The target is a HicA family toxin from Bacillota, belonging to a type II toxin-antitoxin system; the sequence used here may represent a single domain of the protein.

Target sequence: MRSYTIQKVIEILEKKGFSIEEPENNGVLHCIAPSYKEIKIKTDGVTHYFKVLTKYTTHFEKALEWAGVENLEDVA

The binder is an antibody Fv, with residues numbered sequentially along each chain.

Starting design: VH: EVQLEESGPELVKPGASVKISCKASGYTYTYPRYNWLRQKPGQGLEWIGWVNRYNRQLNEKFKDKATLTADTSSSIVYMHLSSLTSDDNAVYFCTRLGPKKIKIYWGEGTLLTVSS VL: DILMTQTPLSLPVSLGDQASISCRSSQSLLDSDGDNLLEWYLQKPGQSPTLLIYKASNRASGVPDRFSGSGSGTDFTLKISRVEAEDLGVYYCFQNYGSNRTFGAGTKLEVK

A model of the two together, with the target as the first chain:
């Protein structure tokens, strides 16, 4: 399990083709893959909270797995 | 509301190259993925690829024809088309997913005419 | 490449009729999560296309509920329960499953 800055999280998601938006202007990022699978992210700057459908985690790699993102090795 | 502004029509000679741009306006703090497509006269749609500021995926059919790039400091993406022939005559569209809802925004299209 | 076959290629209707458009893929579009990566687009005369349906059955934002998508695997259908004048144009199915995304040839919905 690795610690990531929010900037690094955004970079990795974009490299995997996600569109990243903040539609409610409330600090929650909506990250949408080309397949329309979604990861929502809320951060306090230290801890990142990921939501995929109805499941929550603070582990980025787990969120990617739940969103069906291939090549989890590339998260490093 | 997001609007996509494509560069204007292009008239070029066979063998030339062209660079078409697509600029988003109205929402400047997001990181969208853009798609490029084309539609030949009287025909259907073809997907060329997608691009964002870090990566791209290209339809294998266009591997030697198109190069997709993005300006990392602005909301502009580009498509470079090379070795043009009349087979490349088409309207070229850029698209992106909207920021709030599942809705796709389309540019008005860039007409490319390759004349002999 | 995944071949997308639309039928019919032309569909003349009277306004108020139900319309049904078929799209078949040469291989399954069902991903490992159980989602069918099939989209429907409408291109009205003289306009850019617009998204109607994603993941086979989900309406895009602002799309009226008279549009419905169904099907799974290789066989998909778009239905319009009551055709209105604003629905006329060419309908395309699109697969977002393969690395090379492809469209069907289109179905022209027109007044008979």
């Amino acid at each position: 399990m690795r610690s990531y800055t929010i900037q690094k999280v955004i970079e990795i998601l974009e490299k995997k083709g996600f569109s990243i938006e903040e539609p409610e202007n409330n600090g929650v990022l909506h990250c949408i893959a080309p397949s329309y699978k979604e990861i929502k992210i809320k951060t306090d700057g230290v801890t990142h909270y990921f939501k995929v459908l109805t499941k929550y985690t603070t582990h980025f790699e787990k969120a990617l797995e739940w969103a069906g993102v291939e090549n989890l090795e590339d998260v490093a | 509301e997001v609007q996509l502004e494509e560069s204007g029509p292009e008239l070029v000679k066979p063998g030339a190259s062209v660079k078409i741009s697509c600029k988003a306006s109205g929402y400047t703090y997001t990181y969208p993925r853009y798609n490029w497509l084309r539609q030949k006269p009287g025909q259907g749609l073809e997907w060329i690829g997608w691009v964002n500021r870090y990566n791209r995926q290209l339809n294998e059919k266009f591997k030697d024809k198109a190069t997709l790039t993005a300006d990392t400091s602005s909301s502009i993406v580009y498509m470079h088309l090379s070795s043009l022939t009349s087979d490349d005559n088409a309207v070229y569209f850029c698209t992106r997913l909207g920021p709030k809802k599942i809705k796709i925004y389309w540019g008005e299209g860039t007409l490319l005419t390759v004349s002999s | 490449d995944i071949l997308m076959t639309q039928t019919p290629l032309s569909l003349p209707v009277s306004l108020g009729d139900q319309a049904s458009i078929s799209c078949r893929s040469s291989q399954s579009l069902l991903d490992s999560d159980g989602d069918n990566l099939l989209e429907w687009y409408l291109q009205k005369p003289g306009q850019s296309p617009t998204l109607l349906i994603y993941k086979a059955s989900n309406r895009a934002s602002g799309v009226p509920d008279r549009f419905s998508g169904s099907g799974s695997g290789t066989d998909f259908t778009l239905k319009i329960s009551r055709v209105e004048a604003e629905d006329l144009g060419v309908y395309y199915c699109f697969q977002n499953y393969g690395s090379n995304r492809t469209f069907g040839a289109g179905t022209k919905l027109e007044v008979k």

The site spans a helix bearing target Glu11, Glu14 and Lys15, a turn at Gly17, a strand from Ser19 to Glu21 and the loop beyond it. The heavy chain covers this acidic surface and reaches Ile32, while the light chain meets the neighbouring stretch from Pro34 to Lys37. All structures and outcomes that follow are computed predictions, plausible but untested by experiment.

## Trial 1: Heavy-chain position 54

The edit p.Tyr54Thr shortens a heavy-chain CDR-H2 residue whose ring lies against target Glu11, Glu14 and Lys15. Predicted binding is essentially unchanged, and the starting design remains the running best. Threonine only grazes these residues, while heavy-chain Arg33 gains contact with target Ser19. The ring's packing on the helix appears dispensable.

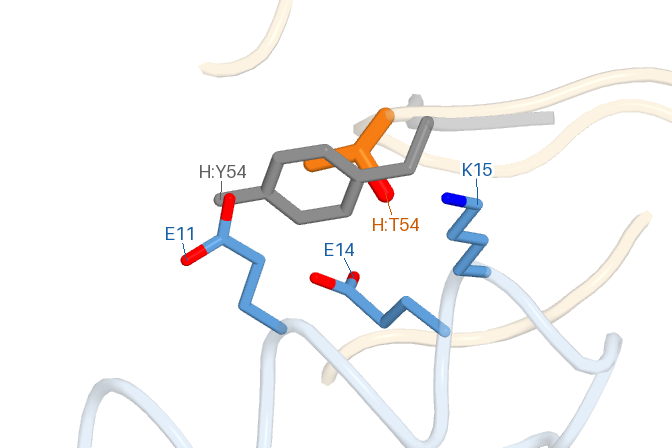
Heavy-chain p.Tyr54Thr beside target Glu11, Glu14 and Lys15, with the old side chain in gray, the new one in orange and target residues in blue. The close-ups each come from a single predicted structure, whose polar contacts are dashed; some don't hold up in repeat predictions, and the text doesn't count them.

## Trial 2: Heavy-chain position 31

In CDR-H1, heavy-chain Tyr31 rests on target Ile10, Glu14 and Ile20 and forms a backbone-to-backbone hydrogen bond with Ile20. With p.Tyr31His, the modelled interaction gets stronger, and the edit enters the running best. Histidine gives up Ile10 but preserves the other contacts. A smaller polar ring may suit the surface beside Glu14, although the contacts alone do not explain the gain.

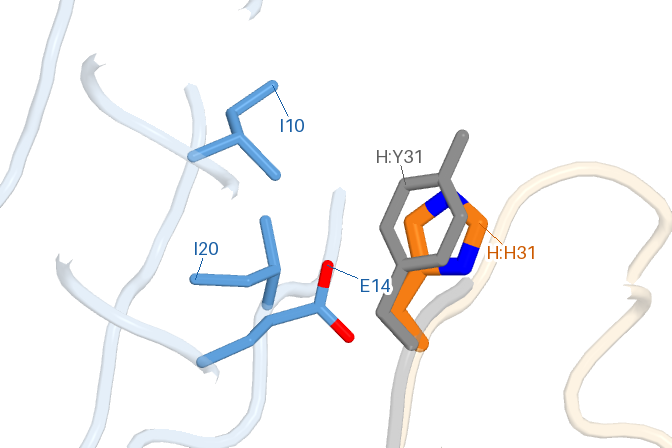
Heavy-chain p.Tyr31His with target Ile10, Glu14 and Ile20.

## Trial 3: Heavy-chain position 29

The edit p.Tyr29Arg replaces a heavy-chain CDR-H1 tyrosine that only brushes target Glu22. It is predicted to improve binding and is carried forward. Arginine forms a salt bridge with Glu22, so the likely benefit is a long, positively charged side chain that can reach this acidic loop.

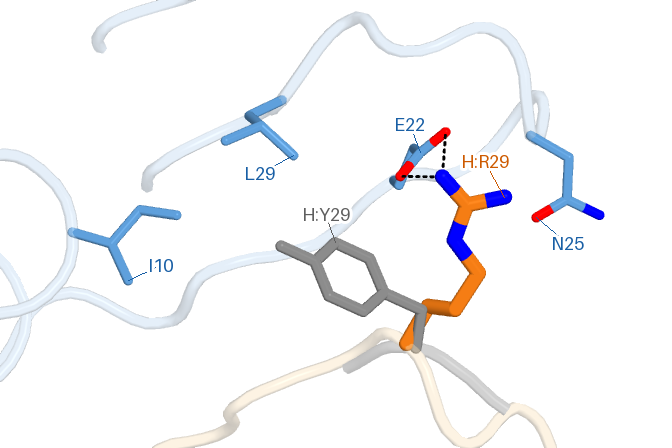
Heavy-chain p.Tyr29Arg with target Ile10, Glu22, Asn25 and Leu29.

## Trial 4: Heavy-chain 99 and light-chain 35

This trial combines heavy-chain p.Pro99Glu in CDR-H3 with light-chain p.Asp35Pro in CDR-L1. The original proline sits against target Glu21, and the aspartate forms a salt bridge with target Lys37. The variant is predicted to bind far worse and is discarded. No reliable binding arrangement emerges. Glutamate could repel Glu21, and the new proline removes a charge partner for Lys37 while constraining its loop, but the two effects cannot be separated.

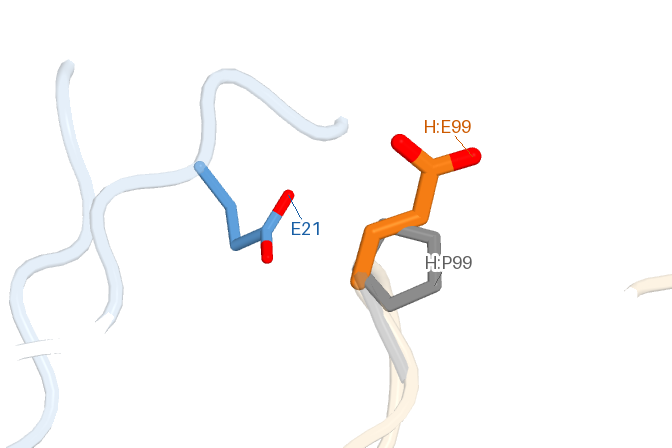
Heavy-chain p.Pro99Glu with target Glu21.

## Trial 5: Heavy-chain positions 33 and 97

Heavy-chain p.Arg33Leu is paired with heavy-chain p.Leu97Tyr. Arg33, in CDR-H1, touches target Gly17 and Pro34 and makes hydrogen bonds to Gly17 and Ser19; Leu97, in CDR-H3, lies against target Ile32. Together the edits are expected to hurt greatly, and neither is kept. The complex cannot be modelled with confidence. Lost polar contacts or crowding of Ile32 by the larger tyrosine could be responsible.

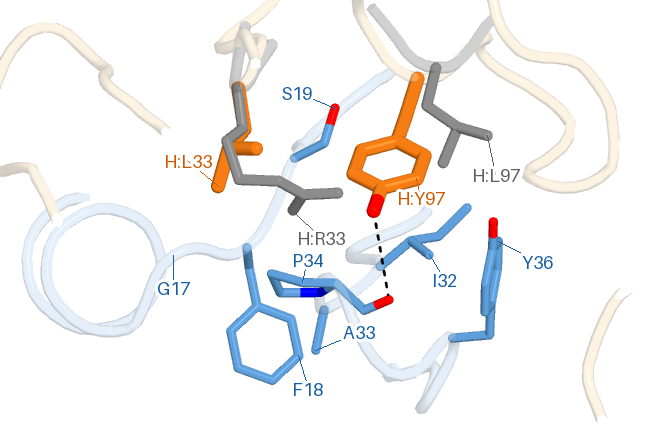
Heavy-chain p.Arg33Leu and p.Leu97Tyr near target Gly17, Ser19, Ile32 and Pro34.

## Trial 6: Light-chain position 33

Light-chain Asp33, in CDR-L1, lies along target Lys37 and forms a salt bridge with it. After p.Asp33Pro, the modelled interaction is about as strong as before, and the running best stands. Proline contacts target Lys37 and Gly68, while light-chain Glu39 loses its hydrogen bond to target Tyr36. Light-chain Asp31 and Asp35 still pair with Lys37, which probably makes this charge expendable.

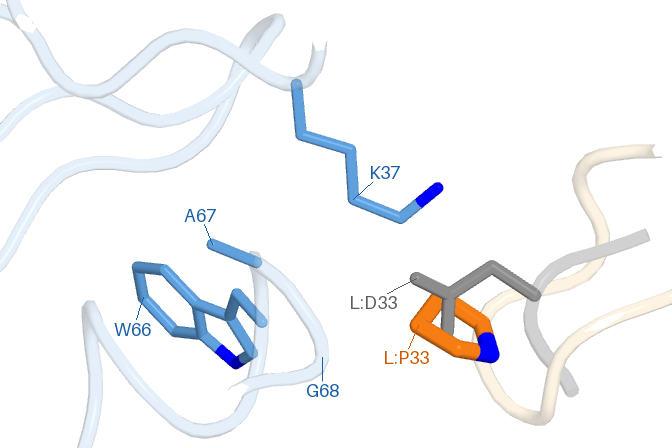
Light-chain p.Asp33Pro with target Lys37, Trp66, Ala67 and Gly68.

## Trial 7: Heavy-chain 99 and light-chain 39

Heavy-chain p.Pro99His replaces the proline against target Glu21, and light-chain p.Glu39Ile replaces a CDR-L1 glutamate that touches and hydrogen-bonds to target Tyr36. The modelled interaction gets much weaker, so both edits are dropped. Histidine barely reaches target Glu21, Glu22 and Pro23, and isoleucine contacts Tyr36 without the hydrogen bond. New contacts from heavy-chain His31 to target Ile10 and light-chain Leu51 to Tyr36 do not compensate. Since that hydrogen bond disappears without penalty in trial 6, suspicion falls on the loss of Pro99, which may shape CDR-H3, although neither edit is isolated.

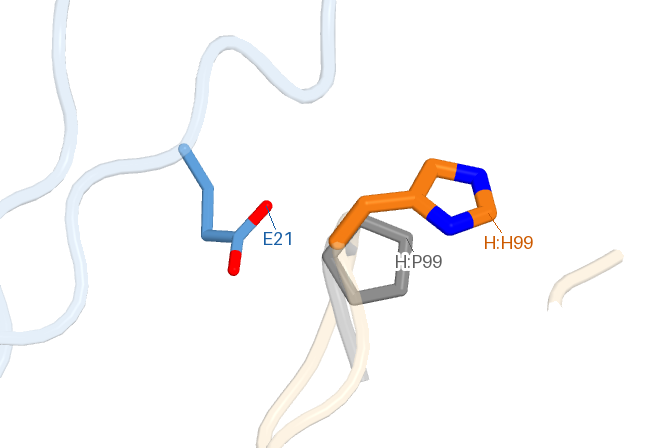
Heavy-chain p.Pro99His with target Glu21.

## Trial 8: Heavy-chain position 32

The edit p.Pro32Ser alters a heavy-chain CDR-H1 proline in marginal contact with target Ser19 and Glu21. It is expected to make little difference and is not retained. Serine only skims Glu21, and light-chain Glu39 again loses its hydrogen bond to target Tyr36. In this setting the new hydroxyl apparently finds no partner on the target.

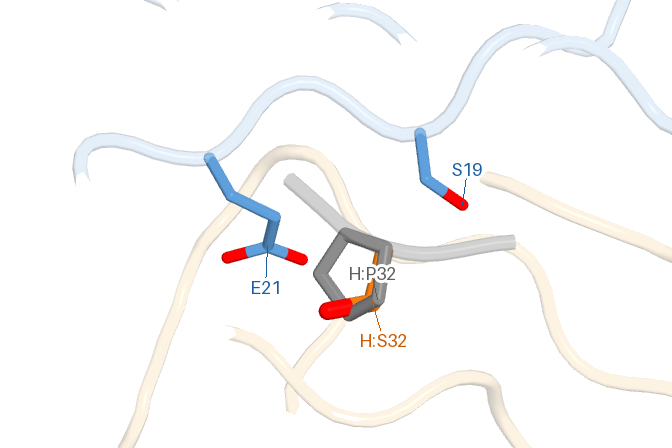
Heavy-chain p.Pro32Ser with target Ser19 and Glu21.

## Trial 9: Heavy-chain positions 32 and 34

Here heavy-chain p.Pro32Ser is joined by heavy-chain p.Tyr34Thr, also in CDR-H1. Pro32 grazes target Ser19 and Glu21, whereas Tyr34 has no stable contact with the target. The pair is predicted to bind better and becomes the running best.

Ser32 now hydrogen-bonds to target Ser19, while Thr34 stays out of contact. Heavy-chain Arg29 exchanges its salt bridge to target Glu22 for a backbone-to-backbone hydrogen bond and contact with Glu24, and heavy-chain His31 also hydrogen-bonds to Glu22. Heavy-chain Thr30 loses its packing on Glu21, and heavy-chain Arg33 its backbone bond to Ser19. Because serine alone is neutral, the smaller residue at 34 probably lets the loop settle differently along the target strand, though whether it needs the serine is unknown.

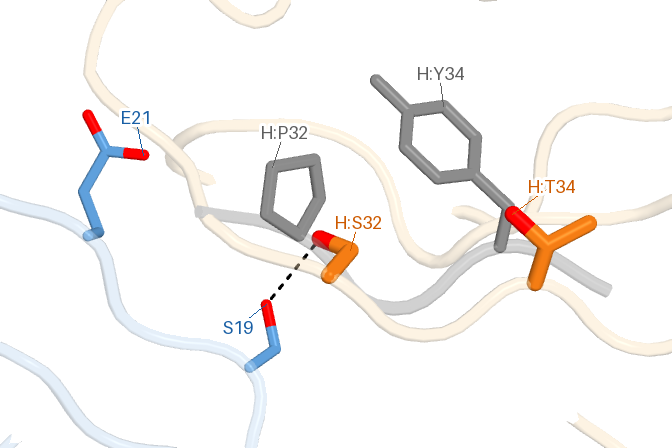
Heavy-chain p.Pro32Ser and p.Tyr34Thr with target Ser19 and Glu21.

## Trial 10: Heavy-chain position 30

Heavy-chain Thr30, in CDR-H1, now lies loosely over target Ser19, Ile20 and Glu21. The edit p.Thr30Val leaves predicted binding about level and is set aside. Valine, similar in shape but nonpolar, settles against Glu21 as heavy-chain Lys100 loses that contact, so the two changes may cancel.

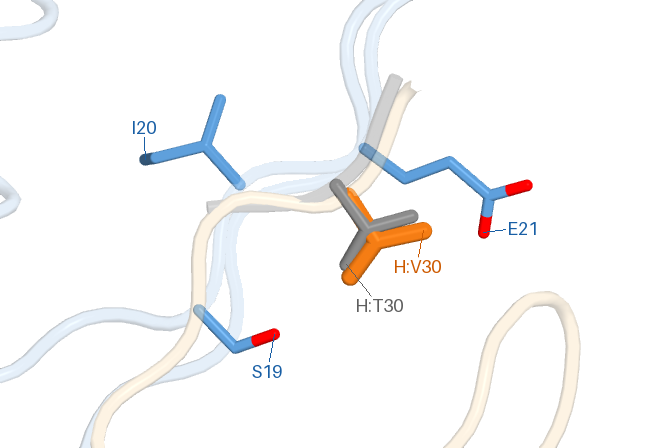
Heavy-chain p.Thr30Val with target Ser19, Ile20 and Glu21.

## Trial 11: Heavy-chain position 32

The edit p.Ser32Asn enlarges the heavy-chain residue that hydrogen-bonds to target Ser19. It is predicted to impair binding, and serine stays. Asparagine touches Ser19 and bonds to target Glu21 and the backbone of Ile20. However, despite some new packing elsewhere, heavy-chain Arg29 and His31 lose their backbone-to-backbone bonds with Glu22 and Ile20, respectively. The larger side chain seems to gain its own contacts at the expense of the loop's alignment.

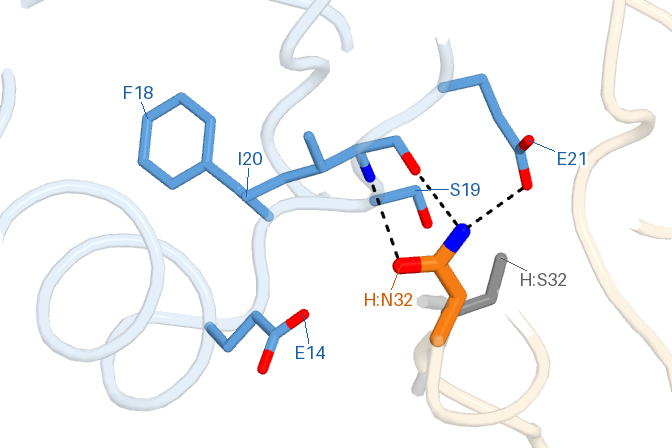
Heavy-chain p.Ser32Asn with target Ser19, Ile20 and Glu21.

## Trial 12: Light-chain position 33

With light-chain p.Asp33Phe, an aromatic ring replaces the aspartate that touches and pairs with target Lys37. The modelled interaction holds steady, and the running best is unchanged. Phenylalanine spreads across target Lys37, Trp66 and Gly68. Its broader packing may offset the lost salt bridge, or this position may simply be permissive.

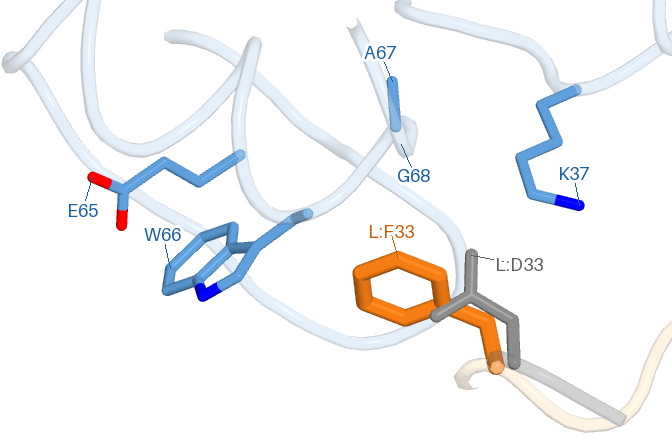
Light-chain p.Asp33Phe with target Lys37, Trp66 and Gly68.

## Trial 13: Heavy-chain position 33

The edit p.Arg33Asp reverses the charge of a heavy-chain residue that touches target Gly17 and Pro34 and hydrogen-bonds to the Gly17 backbone. This variant is predicted to bind worse and is not kept. Aspartate retains only the packing on Gly17. Heavy-chain Trp50 and Asn55 lose their packing on target Gly17 and Lys15, although other contacts appear, including the salt bridge from heavy-chain Arg29 to target Glu22. A carboxylate is probably unwelcome near backbone carbonyls on an already acidic surface.

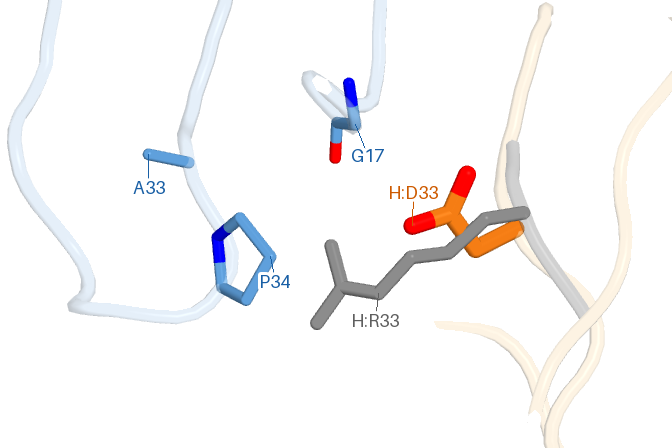
Heavy-chain p.Arg33Asp with target Gly17, Ala33 and Pro34.

## Trial 14: Heavy-chain position 33

The same heavy-chain arginine, with its contacts to target Gly17 and Pro34, is next shortened by p.Arg33Ser. Predicted binding hardly moves, and the running best is retained. Serine scarcely reaches Gly17. The arginine's contacts therefore seem unnecessary, which suggests that the penalty for aspartate comes from its negative charge.

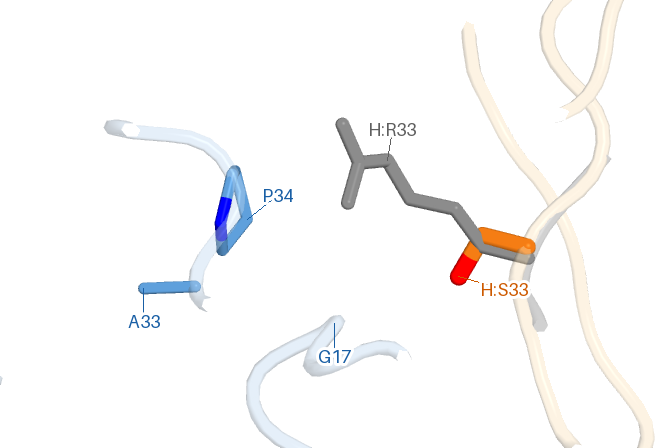
Heavy-chain p.Arg33Ser with target Gly17, Ala33 and Pro34.

## Trial 15: Position 33 of both chains

Heavy-chain p.Arg33Pro replaces the arginine at target Gly17 and Pro34, while light-chain p.Asp33Gln replaces the aspartate paired with target Lys37. The combination is expected to help, and both edits join the running best. Proline fits against target Gly17 and Ser19, glutamine lies against Lys37 and Trp66, and heavy-chain Lys100 gains a salt bridge to target Glu21. Proline may steady CDR-H1 while glutamine extends the light-chain contact, but the gain cannot be assigned to either alone.

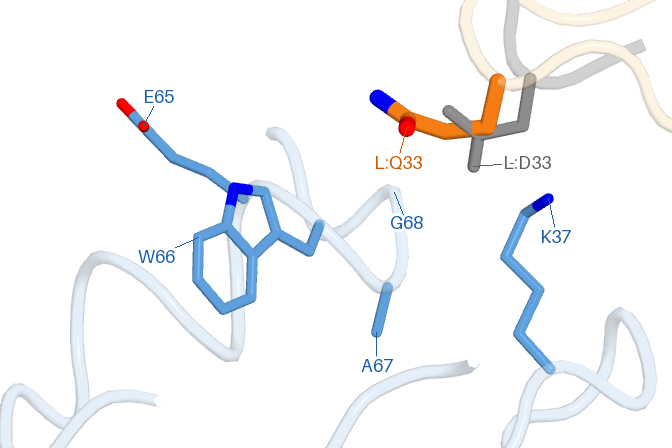
Light-chain p.Asp33Gln with target Lys37, Glu65 and Trp66.

## Trial 16: Light-chain positions 31 and 54

Light-chain p.Asp31Phe replaces a CDR-L1 salt-bridge partner of target Lys37, and light-chain p.Tyr54Phe removes the hydroxyl from a framework ring resting on target Tyr36. The modelled interaction gets weaker, and neither edit is carried forward. Phe31 contacts target Ser35 and Lys37, and Phe54 stays on Tyr36. Light-chain Ser32 and Gln33 gain hydrogen bonds to Lys37, but Gln33 loses its packing and heavy-chain Lys100 its salt bridge. Removing another negative charge near Lys37 is a plausible cause, though the missing hydroxyl may also contribute.

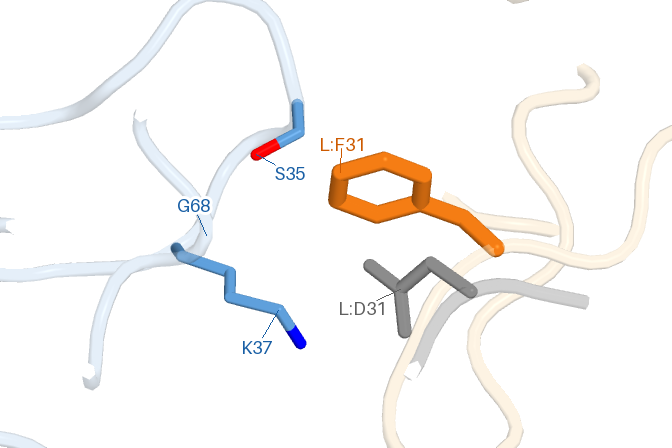
Light-chain p.Asp31Phe with target Ser35, Lys37 and Gly68.

## Trial 17: Heavy-chain position 30

Heavy-chain p.Thr30Val is tested on the updated running best, where threonine still only grazes target Ser19, Ile20 and Glu21. It is again expected to have little effect and is not adopted. Valine contacts Glu21, while heavy-chain Ser32 trades its hydrogen bond to Ser19 for simple packing. The added contact seems to bring no net benefit in either background.

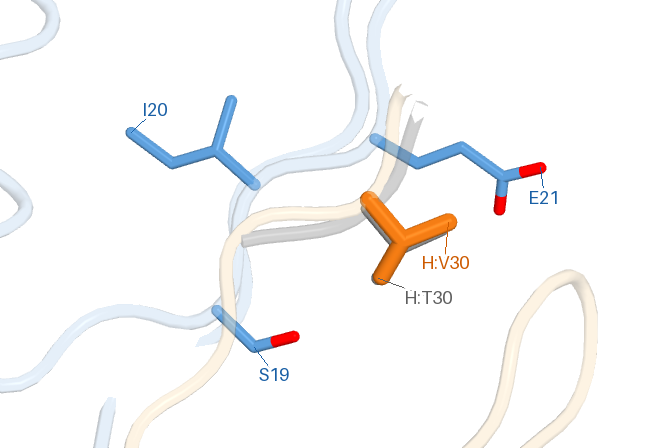
Heavy-chain p.Thr30Val with target Ser19, Ile20 and Glu21.

## Trial 18: Light-chain position 35

The edit p.Asp35Glu lengthens a light-chain CDR-L1 side chain that forms a salt bridge with target Lys37. Binding is predicted to stay much the same, so aspartate remains. Glutamate touches Lys37 without the bridge, light-chain Gln33 loses its packing there, and heavy-chain Lys100 loses its bridge to target Glu21. Keeping a negative charge nearby may suffice, although the contacts do not explain why these losses cost so little.

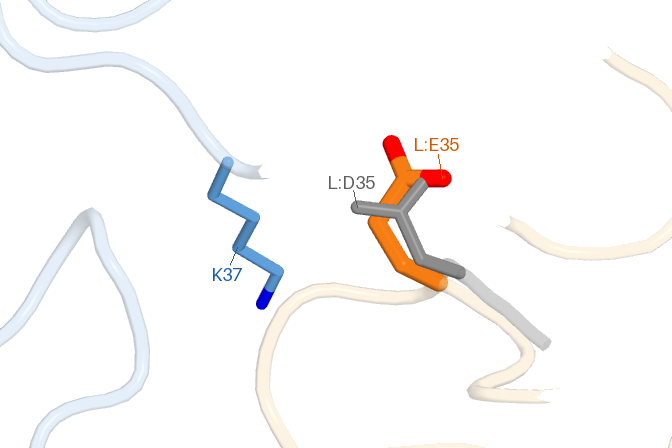
Light-chain p.Asp35Glu with target Lys37.

## The final design and the target's preferences

The best design overall comes from trial 15. It carries heavy-chain p.Tyr29Arg, p.Tyr31His, p.Pro32Ser, p.Arg33Pro and p.Tyr34Thr, together with light-chain p.Asp33Gln. Its interface is modelled with confidence, and it is predicted to bind far better than the starting design.

Final design: VH: EVQLEESGPELVKPGASVKISCKASGYTRTHSPTNWLRQKPGQGLEWIGWVNRYNRQLNEKFKDKATLTADTSSSIVYMHLSSLTSDDNAVYFCTRLGPKKIKIYWGEGTLLTVSS VL: DILMTQTPLSLPVSLGDQASISCRSSQSLLDSQGDNLLEWYLQKPGQSPTLLIYKASNRASGVPDRFSGSGSGTDFTLKISRVEAEDLGVYYCFQNYGSNRTFGAGTKLEVK

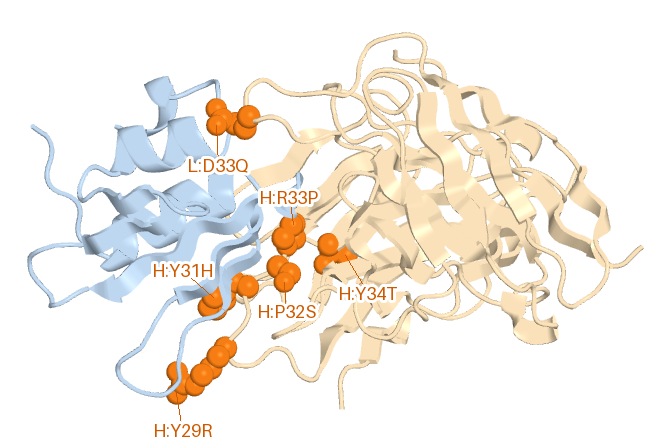
The final complex, with the target in pale blue, the binder in pale orange and side chains that differ from the start as orange spheres.

The predictions favor a CDR-H1 that runs closely along target Ser19 to Glu22 and pairs with its backbone. On the heavy chain, this means arginine at 29 toward the acidic loop, histidine at 31, and serine at 32 together with threonine at 34. Position 33 accepts a compact, uncharged residue near target Gly17. Heavy-chain Arg53 and Lys100 supply positive charge opposite target Glu14 and Glu21, and Leu97 covers Ile32, although these residues are not tested individually.

On the light chain, the favored design keeps acidic residues at 31 and 35 around target Lys37 and an aromatic ring at 54 against Tyr36. Light-chain position 33 accepts varied side chains, and heavy-chain positions 30 and 54 tolerate valine and threonine, respectively.

The predictions disfavor aspartate at heavy-chain 33 and the larger asparagine at heavy-chain 32. With less certainty, because the evidence comes from paired edits, they also argue against replacing heavy-chain Pro99, enlarging heavy-chain Leu97 or removing further negative charge around target Lys37.